Scientist: The target is a bacterial VOC family protein: MQGKGVMPSLTVNNLQQSLDFFGGLGFEVEDRWEDKGVLLGAMLKAGDARLGLSQDDGKKGRDRTKGVGLRIYIEAADDIDQVAARAKAAGIALTSEPHDTEWGARAFEVTEPSGFLLTIASPASR

The starting minibinder is: GNVPIAIQLDPDATADDLEDVQAIGYVDGVIARVTFDLDDDGNIVAEVDADDITDEEAEEILELAEEAFFGLGRRLLFRLIRN

Computed backbone of the complex, before any changes:
């Protein structure tokens, strides 16, 4: 499909580890880029959600904690309890179990391996 | 008409905190990397980096990023960086 768009992209400590993590949340790899056989980046998709991942090049220390000062909010149309259960079955530890939010959504929280804080939430019903 | 993934900055976020978050923009086969910074007033400032991108294509990508990521009450000042 030709057109225009934009998606967020995260720099991560270990790209394959992050790919496995987002795979457990139901993301699929849509595209990837390599250089000399080394995976440098990927674009992921889950329904209408699109997300880029880039391998930290190590110039400032690859394993420094990422995601300080921000959160990533992912809206999912799926049953949130089922998404959480599948994530757990894939080996992902939740930092918050599914719960009802004050704004009328159902949500759970996880931490991406590099440090990014994620909230996975249903659309608000109120 | 929603962006299902949003980036929510803490109120006291700093420019260093945006270092690990970017965007990928595309217009008719041109792919661009968008990076973010903060100015002294706390506005989000974005820069587009791509081979062979026109000013018009860069502006379109920046407008999409503003709408998609930080439209929840934050302003983007794209032009203060380059022109």
């Amino acid at each position: 499909m030709q057109g225009k768009g934009v998606m967020p992209s995260l720099t991560v400590n270990n790209l394959q580890q992050s790919l496995d993590f987002f795979g457990g949340l139901g993301f699929e790899v849509e595209d990837r880029w390599e250089d000399k056989g080394v995976l440098l980046g990927a674009m992921l998709k889950a329904g209408d959600a699109r997300l880029g991942l880039s391998q930290d090049d190590g110039k400032k220390g690859r394993d420094r904690t990422k995601g300080v000062g921000l959160r990533i909010y992912i809206e999912a149309a799926d049953d949130i309890d089922q998404v959480a259960a599948r994530a757990k079955a894939a080996g992902i530890a939740l930092t918050s179990e599914p719960h009802d939010t004050e704004w009328g959504a159902r949500a759970f929280e996880v931490t991406e391996p590099s440090g990014f804080l994620l909230t996975i939430a249903s659309p608000a019903s109120r | 008409g929603n962006v299902p993934i949003a980036i929510q900055l803490d109120p006291d976020a700093t420019a260093d905190d945006l270092e690990d978050v970017q965007a990928i923009g595309y217009v008719d086969g041109v792919i661009a990397r968008v990076t973010f910074d903060l100015d002294d007033d706390g506005n989000i400032v974005a820069e587009v980096d791509a081979d062979d991108i026109t000013d018009e294509e860069a502006e379109e990508i920046l407008e999409l990023a503003e709408e998609a990521f930080f439209g929840l009450g934050r302003r983007l000042l794209f032009r203060l960086i380059r022109n």

Colleague: All structures and binding changes here are computed predictions rather than measurements.

Scientist: Is the binder with Gln8Glu, Asp10Gly and Tyr26Trp worth pursuing?

Colleague: Yes, it is predicted to bind better and becomes the template. Binder strand residue Glu8 adds a hydrogen bond to target Tyr73, while loop residue Gly10 keeps its backbone bond to target Gly69. On another strand, Trp26 gives up tyrosine's hydrogen bond to target Arg50 but spreads over Met1 and Lys4 through Met7. Its broad ring plausibly suits that stretch, though the three mutations share the credit.

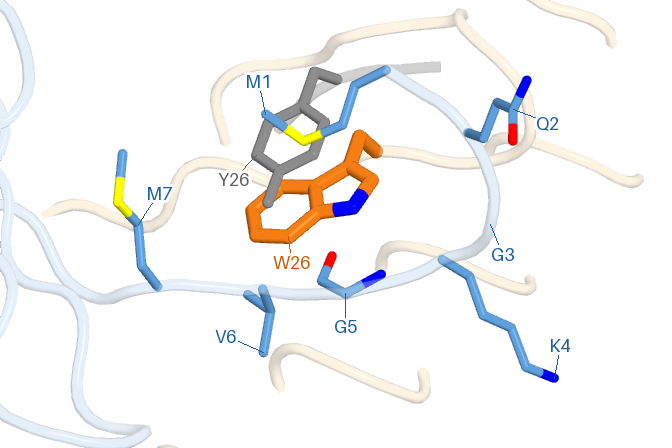
Tyr26Trp beside target Met1 through Met7, with the old side chain gray, the new one orange and target residues blue. Dashes in these pictures mark polar contacts in a single prediction; some don't hold up in repeat predictions, and the text doesn't count them.

Scientist: Do Gly1Asn, Asp17Asn and Ala23Gln make the template stickier?

Colleague: No, it is predicted to be less sticky. Binder position 1 makes no lasting contact either way, and helix residue 17 still rests against target Val68. Strand residue Gln23 presses on target Val6 and Pro8, which alanine only grazed, while binder Gln22 loses its hydrogen bond to target Thr11. That disturbance may contribute.

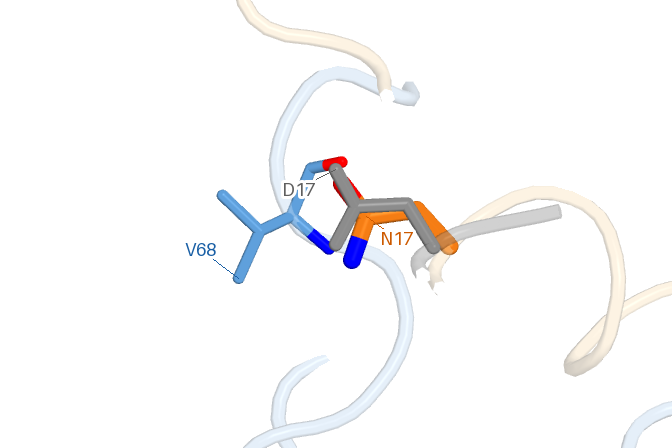
Asp17Asn beside target Val68.

Scientist: Is binding preserved, improved or reduced following Asp20Ala, Val21Gly and Phe70Tyr?

Colleague: Greatly reduced in the prediction, with no reliable bound arrangement. In the template, helix residue Asp20 forms a salt bridge with target Arg64 and hydrogen bonds to the Thr11 and Gly67 backbones. Strand residues Val21 and Phe70 touch target Leu10 and Leu70, and Tyr73, respectively. Removing both a charge and a hydrophobic side chain could explain the loss.

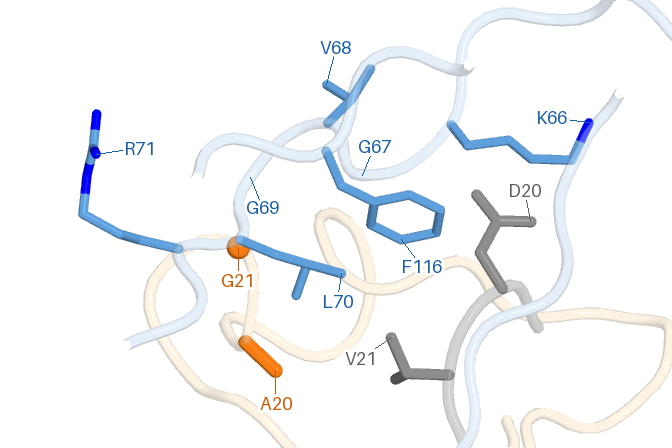
Asp20Ala and Val21Gly laid onto the template's pose, with target Lys66 through Arg71 and Phe116.

Scientist: True or false: with Asp16Ile, Asp17Val and Gln22Met, the binder no longer binds as well as the template.

Colleague: True, predicted binding is far weaker, and the binder's placement is uncertain. The template's Asp16 pairs with target Lys60, Asp17 touches Val68, and Gln22 hydrogen-bonds to Thr11. The nonpolar replacements cannot reproduce those polar side-chain contacts, but their individual effects are unknown.

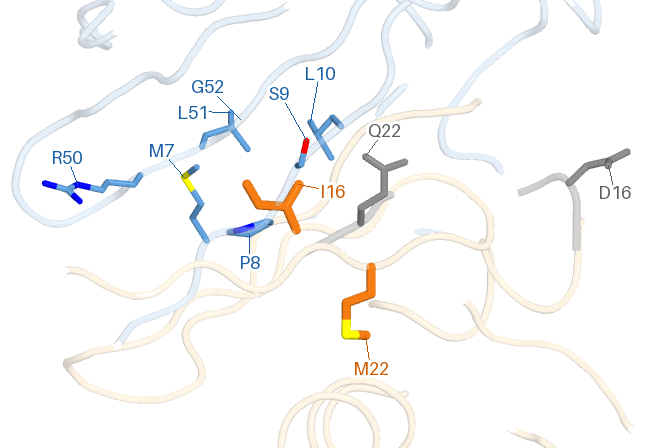
Gln22Met and Asp16Ile laid onto the template's pose, with target Met7 through Leu10 and Arg50 through Gly52.

Scientist: Is the Gly1Phe, Ala6Val and Glu60Arg mutant worth pursuing?

Colleague: No, it is predicted to bind worse. Binder Phe1 finds no steady partner, and strand residue Val6 keeps alanine's backbone bond to target Tyr73. Helix residue Glu60 only brushed target Lys4, and arginine puts a like charge close to it. Repulsion is a plausible contributor.

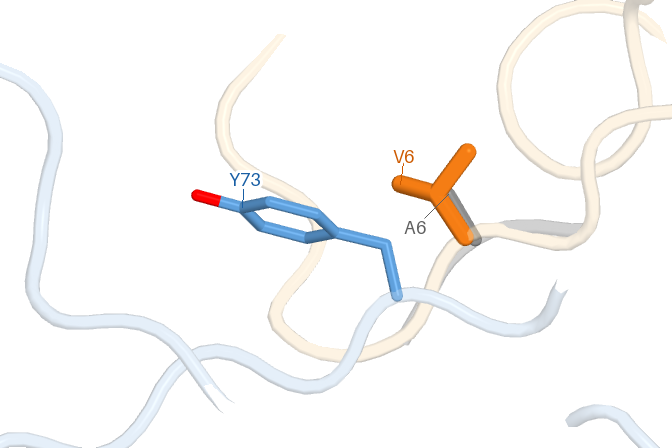
Ala6Val beside target Tyr73.

Scientist: Does Ala23Arg alone make the binder stickier?

Colleague: No, it is predicted to be far less sticky. Like glutamine before it, arginine leans on target Val6 and Pro8, and binder Gln22 again loses its hydrogen bond to target Thr11. These nonpolar neighbours offer no partner for a positive charge, and accommodating arginine may disturb the adjoining strand contacts.

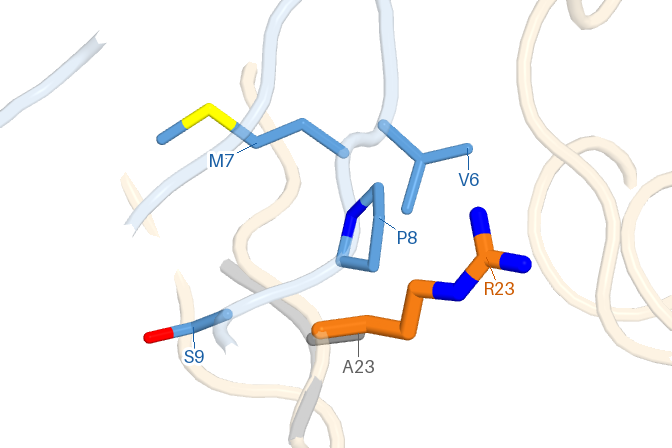
Ala23Arg beside target Val6, Met7, Pro8 and Ser9.

Scientist: What happens to binding following Ile5Phe, Asp17Gly and Glu60Lys?

Colleague: It is roughly preserved in the prediction, so the template stays. Strand residue Phe5 retains isoleucine's contacts with target Pro8, Leu51 and Ile74 but loses Ala49, suggesting this hydrophobic patch accepts a ring. Gly17 only skims target Val68. Lys60 makes no stable contact, so it avoids arginine's close approach to target Lys4.

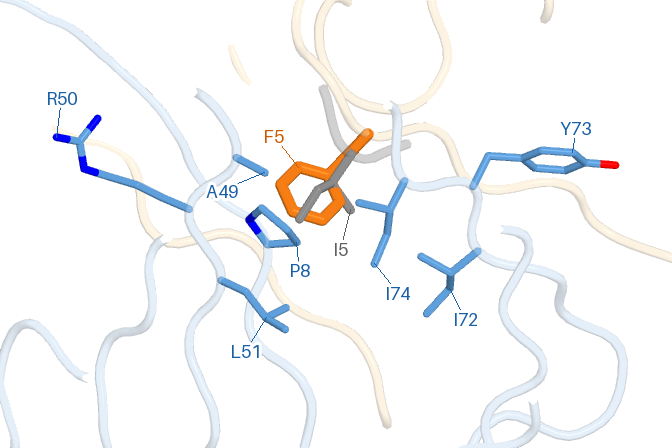
Ile5Phe among target Pro8, Ala49 through Leu51 and Ile72 through Ile74.

Scientist: True or false: with Glu19Asp, Trp26Phe and Phe70Pro, the binder falls short of the template.

Colleague: True, it is expected to bind less well. Helix residue Asp19 keeps the salt bridge to target Lys60. The smaller Phe26 still touches target Met1 and Gly5 but loses Lys4, Val6 and Met7, and Pro70 gives up the contact with target Tyr73. Reduced aromatic packing at either site could be responsible.

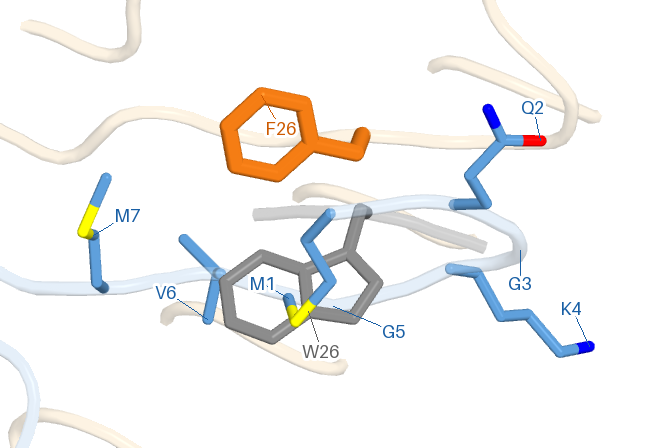
Trp26Phe beside target Met1 through Met7.

Scientist: Is the Asp17Leu, Glu19Trp and Val21Gln mutant worth pursuing?

Colleague: No, predicted binding is much worse, without a trustworthy complex. Leu17 replaces the aspartate beside target Val68, and Trp19 removes an acid that paired with target Lys60. Gln21 puts a polar amide where valine met target Leu10 and Leu70. The latter two look chemically mismatched, though neither is isolated.

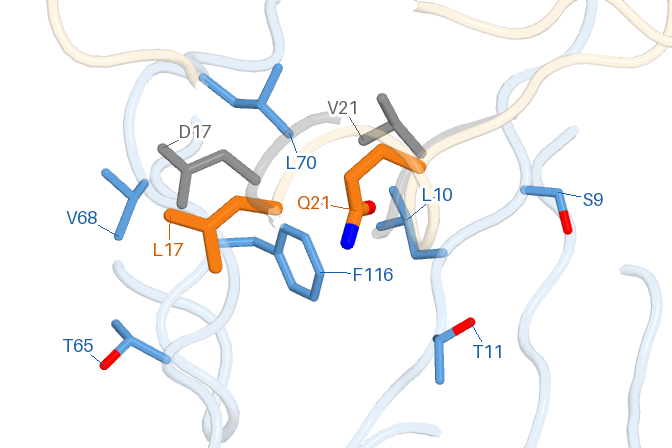
Val21Gln and Asp17Leu with target Ser9 through Thr11, Thr65, Val68, Leu70 and Phe116.

Scientist: Do Leu9Met, Asp20Pro and Leu64Ile make it stickier?

Colleague: No, it is modelled as far less sticky, with no dependable binding position. The template's strand residue Leu9 touches target Leu70, and helix residue Leu64 covers target Lys4 through Val6. Both replacements stay hydrophobic. Pro20 is the likelier culprit, since it lacks both the charge that engaged target Arg64 and a backbone NH.

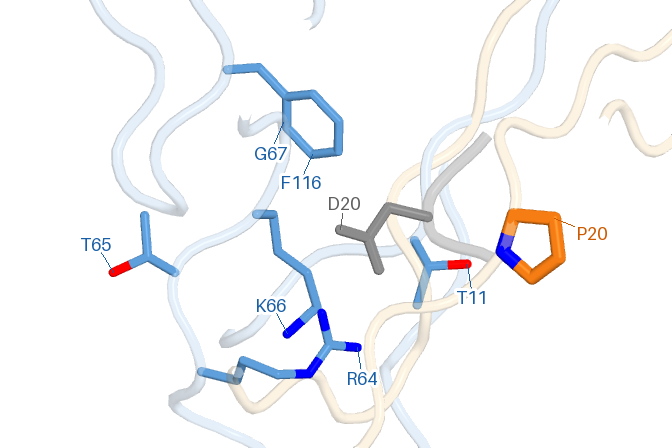
Asp20Pro laid onto the template's pose, with target Thr11, Arg64 through Gly67 and Phe116.

Scientist: Is binding preserved, improved or reduced following Ala13Pro, Ile24Pro and Leu64Phe?

Colleague: Sharply reduced in the prediction, and no convincing complex emerges. The template's loop residue Ala13 just grazes target Gly69, whereas Ile24 packs against target Met7 and pairs with its backbone. Proline cannot donate a backbone hydrogen bond, so it may break that strand pairing. Phe64 also adds bulk where leucine met target Lys4 through Val6.

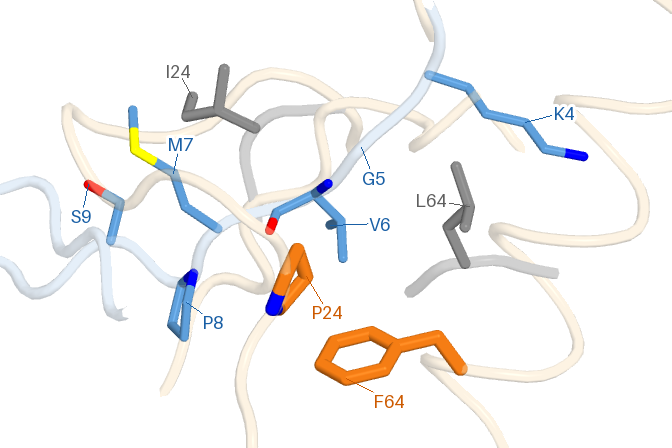
Ile24Pro and Leu64Phe laid onto the template's pose, with target Lys4 through Ser9.

Scientist: True or false: with Ile5Val, Gly25Ala and Leu72Glu, the binder no longer matches the template's binding.

Colleague: False, it is predicted to bind better, and this mutant becomes the template. Val5 keeps target Pro8 and Ala49 but loses Leu51 and Ile74, while binder Ile7 gains a contact with target Ile72. Strand residue Ala25 adds a methyl group against target Val6, which glycine scarcely reached, and Trp26 gains a hydrogen bond to the target's Gln2 backbone. Binder position 72 has no steady contact before or after. A snugger strand fit may explain the combined gain.

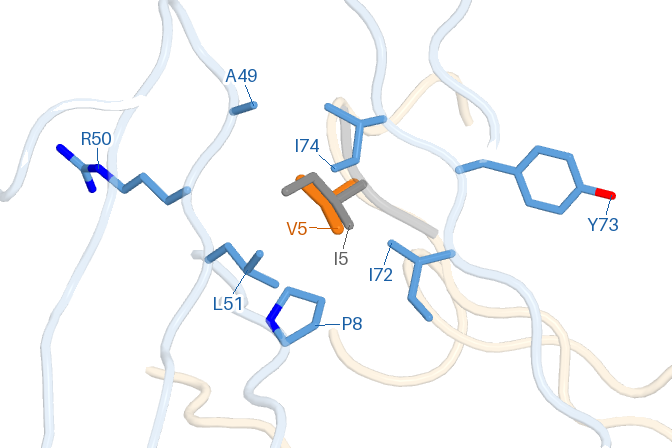
Ile5Val among target Pro8, Ala49 through Leu51 and Ile72 through Ile74.

Scientist: Is the Val5Ala, Asp16Lys and Ile24Met mutant worth pursuing?

Colleague: No, it is predicted to bind worse. Ala5 reaches only target Pro8, perhaps leaving the hydrophobic patch underfilled. Lys16 reverses the charge and loses the salt bridge to target Lys60. Met24 keeps the backbone pairing with target Met7 and packs against it, but Trp26 loses its bond to target Gln2. Several changes could share the blame.

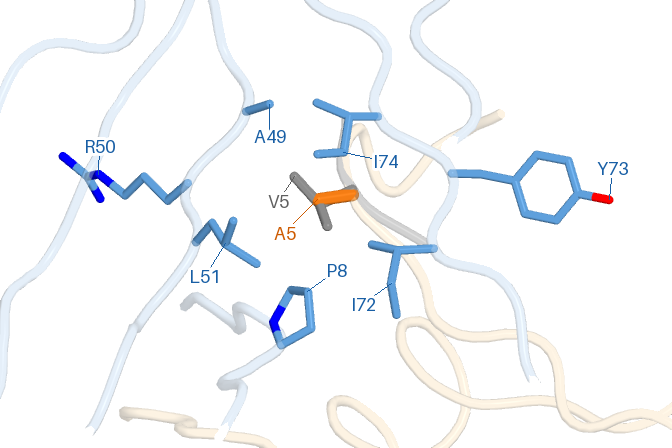
Val5Ala among target Pro8, Ala49 through Leu51 and Ile72 through Ile74.

Scientist: Does Ala13Pro on its own make the binder stickier?

Colleague: No, it is expected to be less sticky. In this template Ala13 sits against target Gly69, which proline hardly reaches. Binder Asp17 loses a salt bridge it has formed with target Arg64, although Gln22 gains a hydrogen bond to target Ser9. Proline's rigidity may reshape the loop unfavorably.

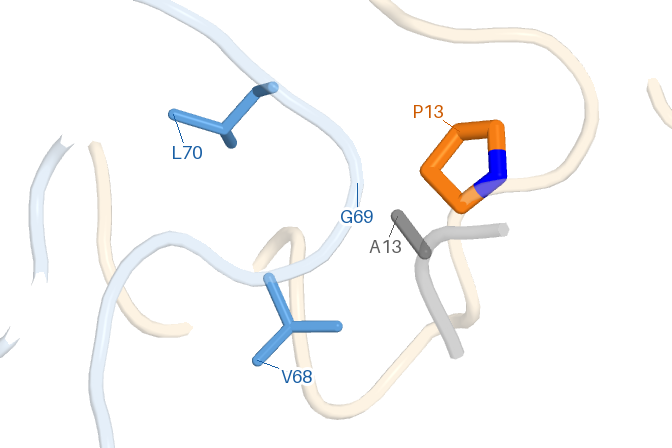
Ala13Pro beside target Val68, Gly69 and Leu70.

Scientist: How does binding fare following Glu8Asp, Asp16Asn and Leu18Met?

Colleague: It is predicted to be greatly reduced. Asp8 keeps the backbone bond to target Arg71 but loses the hydrogen bond to Tyr73, probably because it is one carbon shorter. Neutral Asn16 loses the salt bridge to target Lys60, and helix residue Met18 loses leucine's faint contact with target Leu70. Binder Phe70 also leaves target Tyr73, so these mild-looking mutations together remove several interactions.

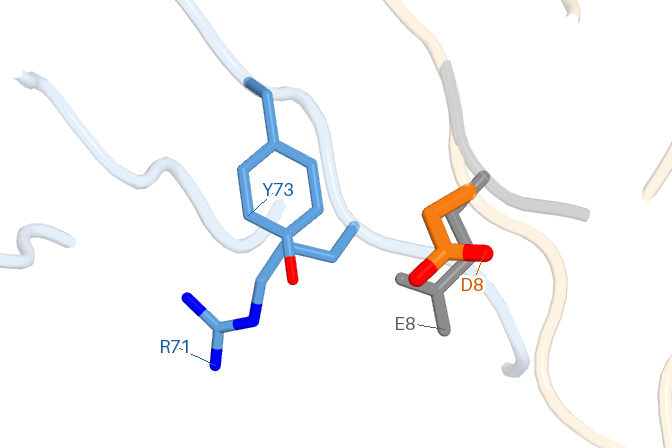
Glu8Asp beside target Arg71 and Tyr73.

Scientist: True or false: with Ala23Glu, the binder no longer binds as well as the template.

Colleague: False, it is predicted to bind about as well, and the template stays. Glu23 touches target Val6 and, unlike glutamine and arginine in the earlier template, spares Gln22's bond to target Thr11. Size alone therefore cannot explain this position. The salt bridges from binder Asp16 and Asp17 both disappear, so losing them need not lower predicted binding.

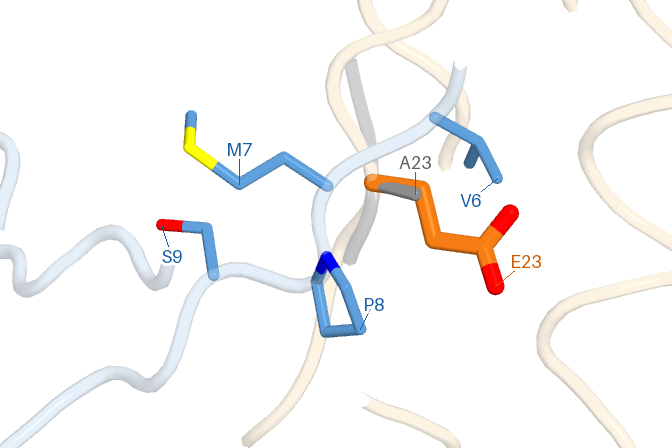
Ala23Glu beside target Val6, Met7, Pro8 and Ser9.

Scientist: Is the Asp37Ser mutant worth pursuing?

Colleague: Yes, it is predicted to bind better and becomes the template. Neither side chain at this binder strand position makes steady contact with the target. Elsewhere, binder Val3 gains packing against target Val6, Gln22 a hydrogen bond to Ser9, and Asp28 another to the Gly3 backbone. The effect appears indirect, and the contacts do not reveal its cause.

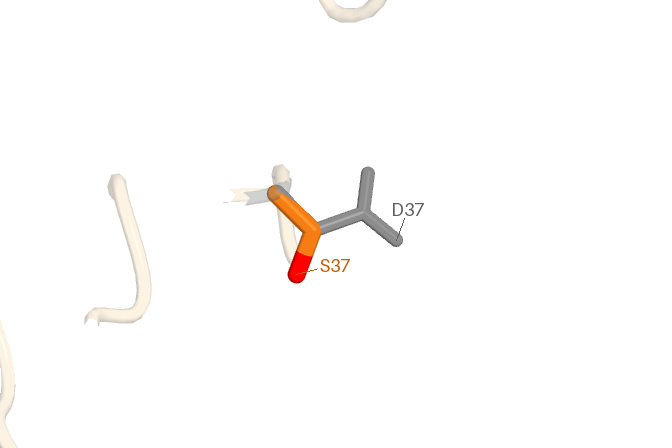
Asp37Ser, with no target residue close enough to be drawn.

Scientist: Which design is best overall?

Colleague: That last mutant, which is predicted to bind far better than the starting design. It carries Ile5Val, Gln8Glu, Asp10Gly, Gly25Ala, Tyr26Trp, Asp37Ser and Leu72Glu: GNVPVAIELGPDATADDLEDVQAIAWVDGVIARVTFSLDDDGNIVAEVDADDITDEEAEEILELAEEAFFGEGRRLLFRLIRN

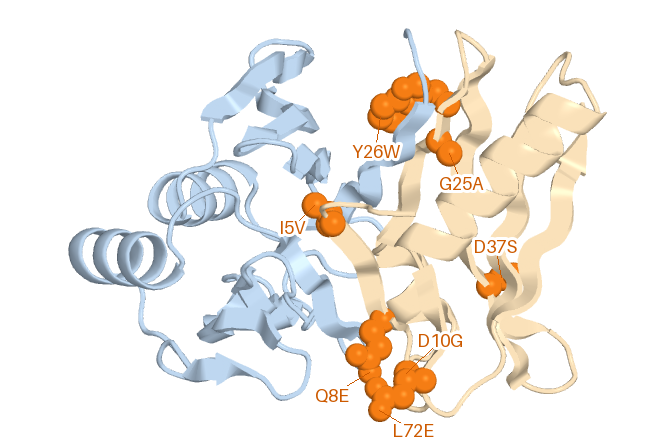
The whole final complex, with the target pale blue, the binder pale orange and side chains that differ from the start as orange spheres.

Scientist: What does this target want from a binder?

Colleague: The predictions favor two binder stretches pairing backbone to backbone with the target: residues 4 to 10 along target Gly69 to Glu75, and residues 20 to 29 along target Met1 to Thr11.

For packing, they favor a hydrophobic residue larger than alanine at binder position 5, valine at 21, alanine at 25, tryptophan at 26 and phenylalanine at 70. For polar contacts, they favor Glu8 reaching target Tyr73, Gln22 reaching Ser9 and Thr11, Asp20 facing Arg64, and acidic helix residues near Lys60. Most of these preferences come from combined mutations, so they remain inferences.

The clearest things to avoid are arginine at binder position 23 and proline at 13, each unfavorable alone. The predictions also argue against proline at the backbone-pairing positions 20 and 24, and against bringing a positive charge close to target Lys4.